Biochemist: The target is the multifunctional methyltransferase subunit TRM112-like protein from Neognathae birds, and the design is a helical minibinder of 69 residues.

Target: MKLLTHNLLCSNVRGLRPGGGFPLRIQASDVCVRPVPFNAAFVARLVPRLRWAALLEAAESLGHPSELPPEPAPDYEGDETFLRRVHHVLLEVEVLEGFLQCPDSGRQFPISRGIPNMLLSEEEA

Starting binder: QSEFLREAKQFLKFAKNFLKSKSSKKQLQNILEIIILFLEEIAENAPPSEIKEFEKLKNLAKEIQKKLQ

Backbone model:
């Protein structure tokens, strides 16, 4: 699971429940770093759409503390060092095995082979 | 196939579940924009054998986005 995926899941949980279940806690048992080709324009377009605080919290919880500021600077698009740090945290840190946990309900969603299963509905066996 | 195609399919399942949710229109638009950007980035580096499936997924995401307009 890339932290971009986690960030999208966190946005969904906040959107579905007023005041509840957010951010999803990562209980990682296997984390890796895998190189991904850098695209500055792509990363720059992602930044304003992210739940920034959730990204920083997730990265810290995995033992990959980002050197990212508390908020993106107004002129972040011209800062390649910043964009490369965002790229690394979002796309190169992967949780291969572990669980996502709703902090309110305690419901756990397994991560297996880098794929979280929280998208399975309760209607799926 | 590649983990990228698998991840892209998972994002679209996630977006479809948002359509059934109480999520705000603005939040769902933001998530779909991220998904489309991700699919476009992946397609630039995709194996030729997977390009057709990425285009199908991108078109589906854009159709969902249009319904939110």
């Amino acid at each position: 699971m890339k932290l971009l995926t986690h960030n999208l899941l966190c946005s969904n949980v906040r959107g579905l429940r007023p005041g509840g279940g957010f951010p999803l806690r990562i209980q990682a048992s296997d984390v890796c770093v895998r190189p991904v080709p850098f695209n500055a324009a792509f990363v720059a377009r992602l930044v304003p759409r992210l739940r920034w605080a959730a990204l920083l919290e997730a990265a810290e919880s995995l033992g990959h503390p980002s050197e990212l500021p508390p908020e993106p600077a107004p002129d972040y698009e011209g800062d390649e060092t910043f964009l490369r740090r965002v790229h690394h945290v979002l796309l190169e840190v992967e949780v291969l095995e572990g669980f996502l946990q709703c902090p309110d309900s305690g419901r756990q969603f397994p991560i297996s082979r880098g794929i979280p299963n929280m998208l399975l509905s309760e209607e799926e066996a | 196939q590649s983990e990228f195609l698998r991840e892209a399919k998972q994002f679209l399942k996630f977006a479809k579940n948002f359509l059934k949710s109480k999520s705000s229109k603005k939040q769902l638009q933001n998530i779909l924009e991220i998904i489309i950007l991700f699919l476009e980035e992946i397609a630039e580096n995709a194996p030729p054998s997977e390009i057709k499936e990425f285009e199908k997924l991108k078109n589906l995401a854009k159709e969902i986005q249009k319904k939110l307009q």

What is the site like?

Structural biologist: The target presents hydrophobic helical residues, including Leu4, Leu8 and Phe42, bordered by Arg45, Arg49 and loops around Leu9 and Met118. The binder meets it with helices 1 and 2. Every structure and binding effect here is computed, not measured.

Biochemist: Would swapping the starting binder for the F14Y, N17L, N30R mutant improve it?

Structural biologist: Yes, a large predicted improvement, so all three carry forward. On helix 1, Tyr14 keeps phenylalanine's contact with target Leu9, adds Pro116 and Met118, and hydrogen-bonds to the Pro116 backbone. Leu17 covers target Met118 and Leu119, where asparagine made little contact. On helix 2, Arg30 reaches far enough to hydrogen-bond with target Asn7 and the Arg49 backbone. This mutant cannot apportion the credit.

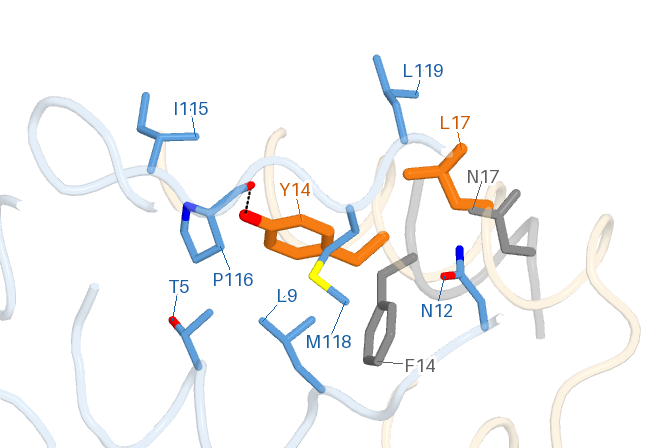
F14Y and N17L near target Leu9, Pro116, Met118 and Leu119, with old side chains gray, new ones orange and target residues blue. The close-ups each come from a single predicted structure, whose polar contacts are dashed; some don't hold up in repeat predictions, and the text doesn't count them.

Biochemist: What do you predict for complex formation with Y14H and F18Y?

Structural biologist: It is predicted to be disfavoured. Tyr18, on helix 1, gains a hydrogen bond to the target's Cys10 backbone, but the shorter His14 loses the bond to Pro116, and binder Leu17 leaves Met118. Those losses probably outweigh the gain.

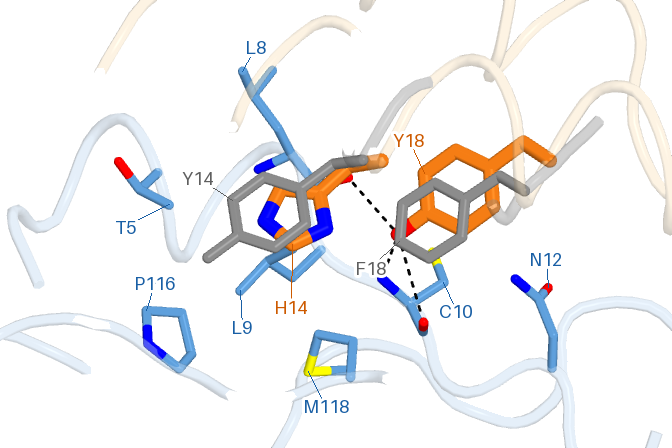
F18Y and Y14H near target Leu9, Cys10, Asn12 and Pro116.

Biochemist: Do F18Y and L37I leave binding unchanged?

Structural biologist: No, predicted binding goes up, and both are kept. Tyr18 again bonds to the target's Cys10 backbone, now with Tyr14 intact. On helix 2, Ile37 adds target Phe42 and Leu46 to leucine's contacts with Arg45 and Arg49, suggesting a snugger hydrophobic fit. Either could be responsible.

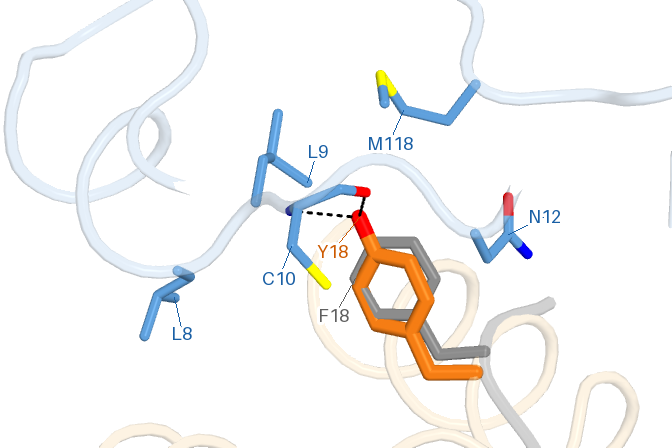
F18Y near target Leu9, Cys10 and Asn12.

Biochemist: Would E33D improve on the best design so far?

Structural biologist: No, it is predicted to be a lateral change, so Glu33 stays. The shorter aspartate on helix 2 loses the salt bridge to target Arg49, which apparently contributes little.

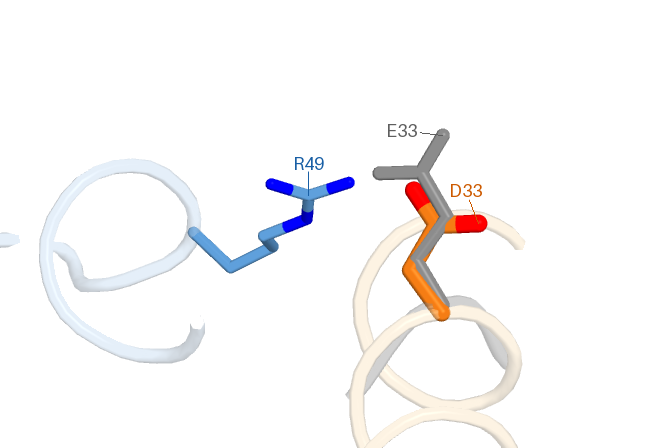
E33D beside target Arg49.

Biochemist: How should I34F affect complex formation?

Structural biologist: The prediction leaves it unaffected, so Ile34 stays. The ring keeps this helix 2 position against target Leu4, Leu8, Leu46 and Arg49 and also reaches Leu50. Extra bulk seems tolerated but unrewarded.

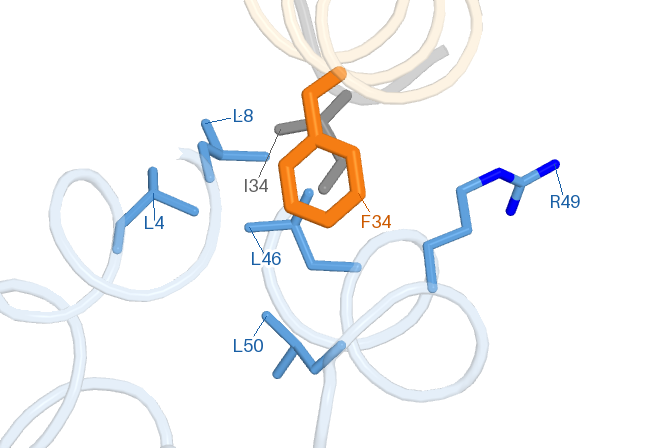
I34F among target Leu4, Leu8, Leu46, Arg49 and Leu50.

Biochemist: Is binding the same with Y18W, F38Y and E41Y?

Structural biologist: No, computed binding goes down. Trp18 lacks the hydroxyl and loses the bond to target Cys10, while Tyr41 gives up glutamate's salt bridge to Arg45. New hydrogen bonds from Tyr38 to target Lys2 and from Tyr41 to the Pro37 backbone apparently don't compensate.

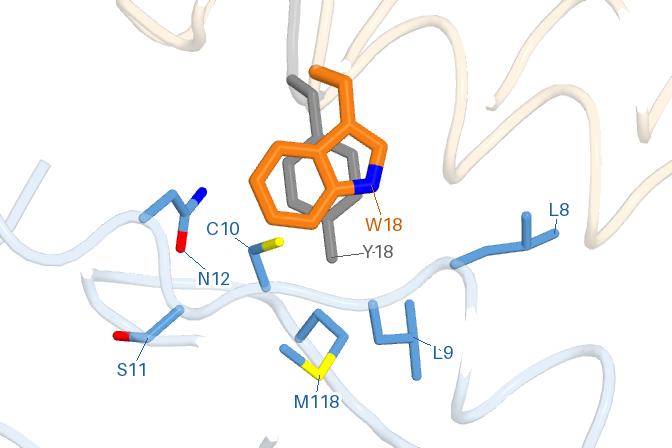
Y18W near target Leu9, Cys10 and Asn12.

Biochemist: Would switching to E3D, I37A and E40N be an improvement?

Structural biologist: No, a predicted setback. Asp3 loses salt bridges to target Lys2 and Arg34, and Asn40 loses one to Arg45. Alanine is too small to replace Ile37 against target Phe42, Arg45, Leu46 and Arg49. Any of these losses could matter.

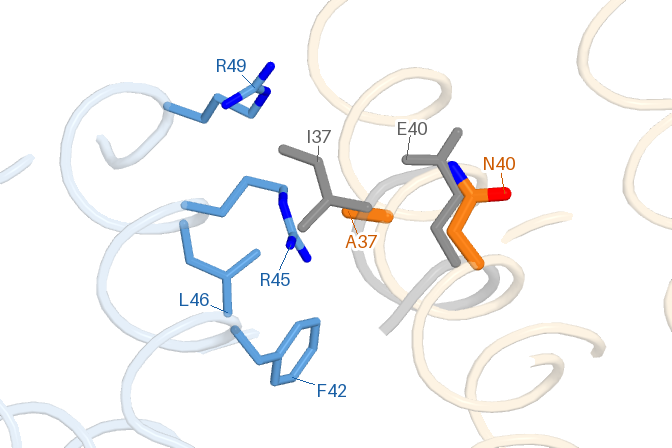
I37A and E40N near target Phe42, Arg45, Leu46 and Arg49.

Biochemist: What is the outlook for the complex with F11L?

Structural biologist: No real change is predicted, and Phe11 stays. Its ring on helix 1 covers target Leu4, Thr5 and Leu8, whereas leucine keeps only Thr5. New contacts from binder Glu7 to Thr5 and Tyr14 to Pro116 may offset that.

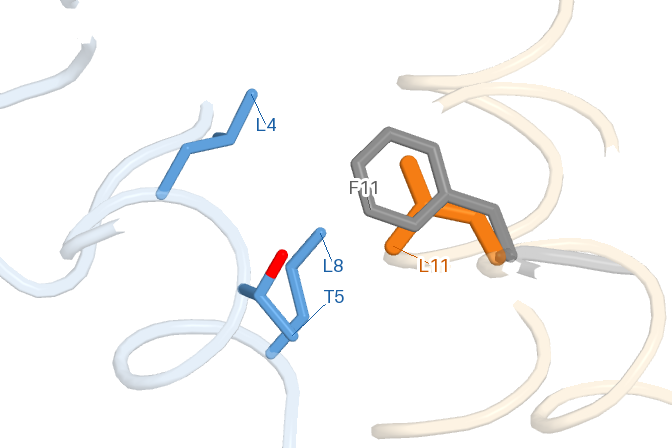
F11L beside target Leu4, Thr5 and Leu8.

Biochemist: Do Y14Q, Y18F and E33I leave binding where it is?

Structural biologist: No, predicted binding falls sharply. Both tyrosine hydrogen bonds to the target backbone vanish. Gln14 retains only target Leu9, Phe18 just grazes Cys10, and Ile33 rests against Arg49 without a salt bridge. Since E33D loses that bridge harmlessly, the tyrosines are the likelier cause.

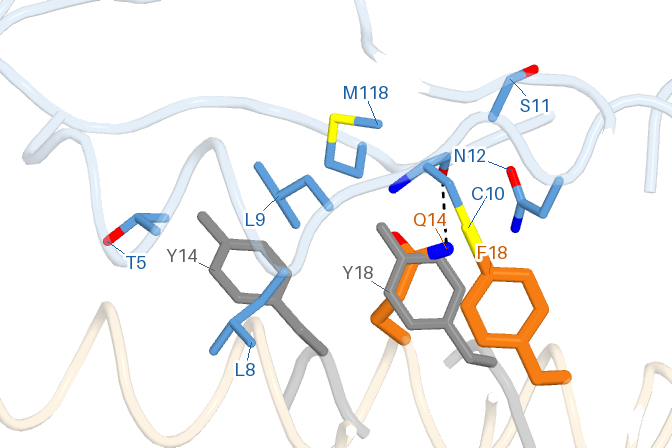
Y14Q and Y18F near target Leu9, Cys10 and Met118.

Biochemist: Would R30N make a better binder than the best design so far?

Structural biologist: No, the prediction is a setback. Asparagine loses arginine's hydrogen bonds to target Asn7 and the Arg49 backbone, plus its packing against Arg51. This single reversal shows that Arg30 contributes, despite the positive charge nearby.

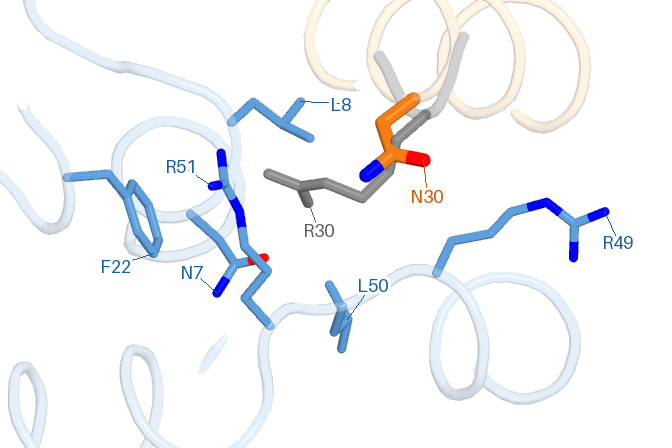
R30N near target Asn7, Arg49 and Arg51.

Biochemist: What happens to complex formation with Q10I, Y18F and R30K?

Structural biologist: It is predicted to be strongly disfavoured. Ile10, on helix 1, gains contact with target Ile115, but Phe18 cannot hydrogen-bond to Cys10. Lys30 loses arginine's hydrogen bonds while still sitting near target Arg51, so positive charge alone seems a poor substitute.

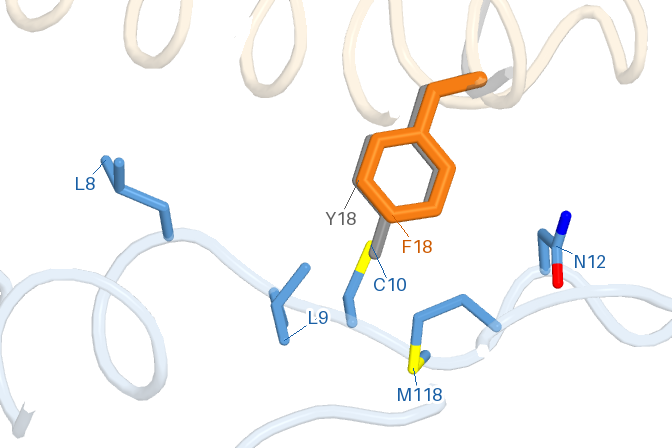
Y18F near target Leu9, Cys10 and Asn12.

Biochemist: Does binding hold steady with F4L, Q27L and E41A?

Structural biologist: No, it drops in the prediction. Binder Leu4 loses the ring's contact with target Val36, and Leu27 cannot make glutamine's hydrogen bond to the Leu8 backbone. Binder Ala41 still touches target Phe42 but forfeits the Arg45 salt bridge. Their effects aren't separable here.

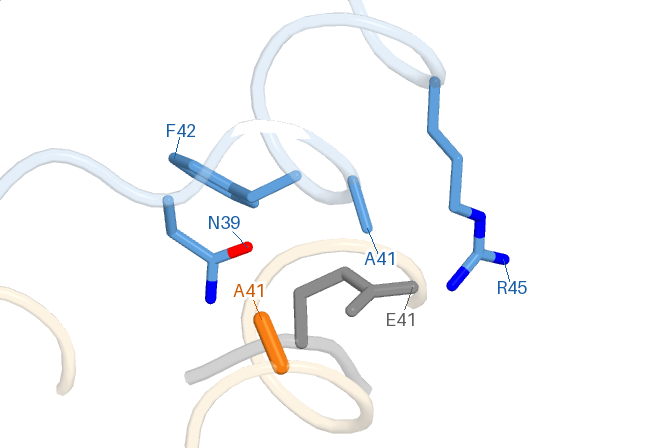
E41A near target Asn39, Phe42 and Arg45.

Biochemist: Would adopting Q27D improve the design?

Structural biologist: Yes, a predicted improvement, and it carries forward. The contacts don't readily explain it: this helix 2 position gives up target Cys10 and the Leu8 backbone bond, and only brushes Arg51. Perhaps a negative charge eases the repulsion between that arginine and binder Arg30.

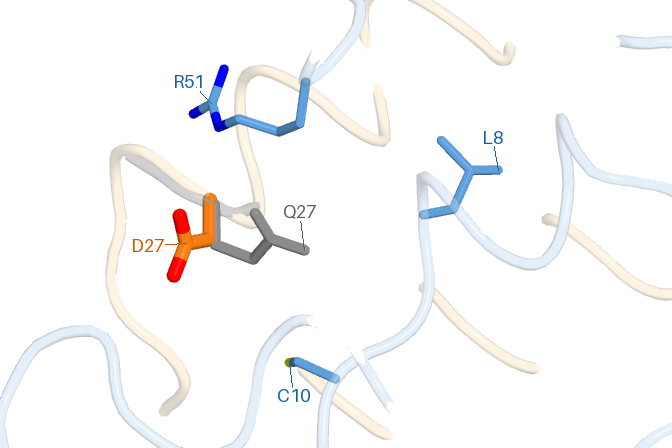
Q27D near target Leu8, Cys10 and Arg51.

Biochemist: What is your prediction for E3F, S21Q and I34V?

Structural biologist: Complex formation is predicted to be favoured, so all three are kept. Phe3, early in helix 1, trades salt bridges and a likely repulsion from target Glu94 for packing against Lys2, Val36 and Leu91. Gln21 outreaches serine, hydrogen-bonding to target Asn12 and the Met118 backbone and touching Leu120. Val34 keeps target Leu8 and Arg49, exchanging Leu46 for Leu4. No single mutation can claim the gain.

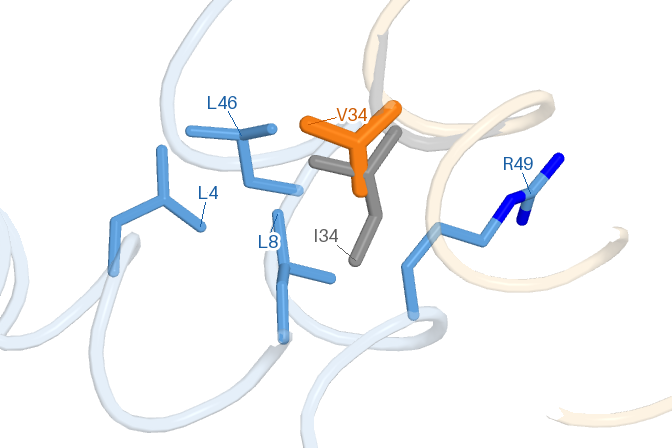
I34V among target Leu4, Leu8, Leu46 and Arg49.

Biochemist: Is binding unaltered by Y14I, Y18F and R30K?

Structural biologist: No, modelled binding weakens. Ile14 loses target Met118 and the Pro116 backbone bond, Phe18 packs well but loses the Cys10 bond, and Lys30 no longer touches Leu8. Hydrophobic contact alone doesn't appear to replace the tyrosines.

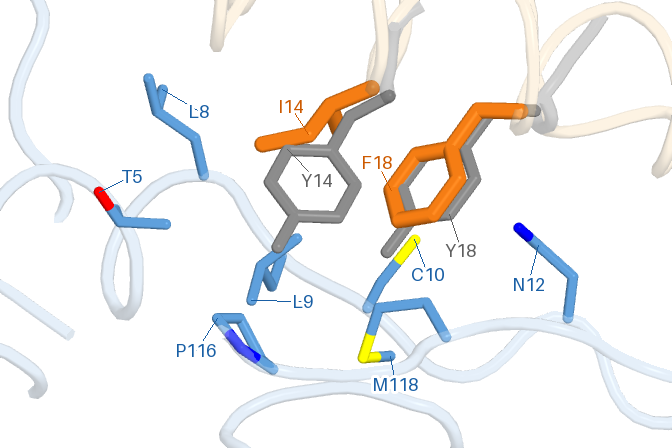
Y18F and Y14I near target Leu9, Cys10, Pro116 and Met118.

Biochemist: Would L17Y, Q21L and E40Y beat the best design so far?

Structural biologist: No, a sideways move is predicted, so they are not kept. Tyr17 trades target Met118 for a hydrogen bond to the Leu120 backbone, Leu21 loses glutamine's hydrogen bonds, and Tyr40 lies against Arg45 without a salt bridge. Binder Arg30 regains hydrogen bonds missing from the best design so far, so gains and losses may cancel.

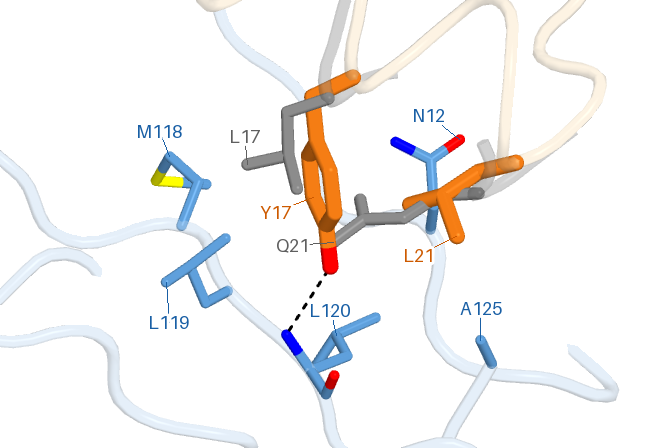
Q21L and L17Y near target Asn12, Met118, Leu119 and Leu120.

Biochemist: How should the complex fare with E44A, S49H and F54Y?

Structural biologist: It is predicted to be unaffected, and they are set aside. Binder position 44 on helix 2 and positions 49 and 54 on helix 3 make no lasting contact with the target, before or after.

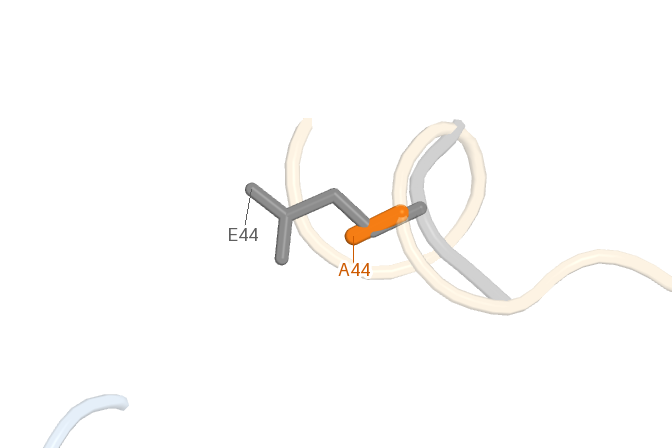
E44A, with no target residue close enough to be drawn.

Biochemist: Does F11L, in the present background, leave binding unchanged?

Structural biologist: No, predicted binding goes down. Leucine loses target Leu4 and now only skims Thr5 and Leu8. Binder Asp27 and Glu41 also lose contacts, although Arg30 gains hydrogen bonds. The same mutation is neutral in the earlier background, so its cost seems to depend on the neighbours.

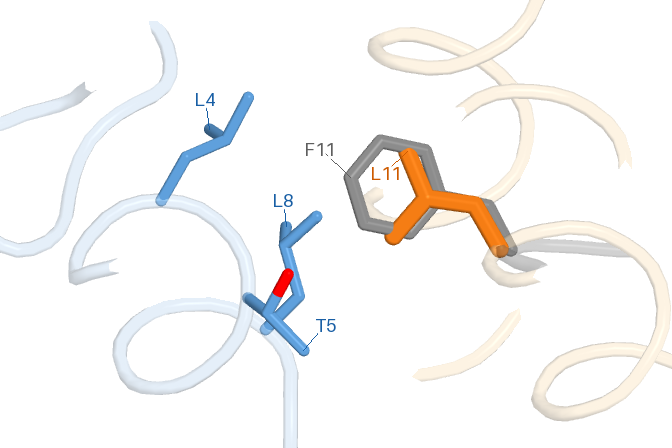
F11L beside target Leu4, Thr5 and Leu8.

Biochemist: Which design is best overall?

Structural biologist: The one carrying E3F, F14Y, N17L, F18Y, S21Q, Q27D, N30R, I34V and L37I. It is predicted to bind far better than the start, with a confidently modelled interface.

Final binder: QSFFLREAKQFLKYAKLYLKQKSSKKDLQRILEVIIIFLEEIAENAPPSEIKEFEKLKNLAKEIQKKLQ

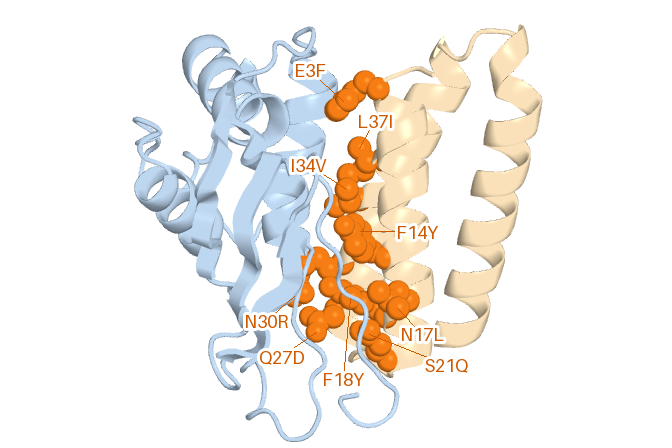
The final complex, with the target pale blue, the binder pale orange and side chains that differ from the start as orange spheres.

Biochemist: So what does this target want from a binder?

Structural biologist: On helix 1, the predictions favour tyrosines at 14 and 18, whose rings pack against target Leu9 while their hydroxyls reach the Pro116 and Cys10 backbones. Phe11 is the safer cover for target Leu4, Thr5 and Leu8. Hydrophobic Phe3 and Leu17 and hydrogen-bonding Gln21 extend the interface, though each is supported only in combination.

On helix 2, they favour Arg30 and Asp27 beside target Arg51, with which Asp27 forms a salt bridge in the final model. Hydrophobic residues at 34, 37 and 38 cover the target's Leu4, Leu8 and Phe42 patch, with latitude in size at 34. Glutamates line the edge by target Arg45 and Arg49, though the bridge from Glu33 appears dispensable.

The predictions argue against replacing either tyrosine or Arg30 and, less directly, against alanine at 37 or removing Glu41. Mutations away from the interface bring no predicted gain.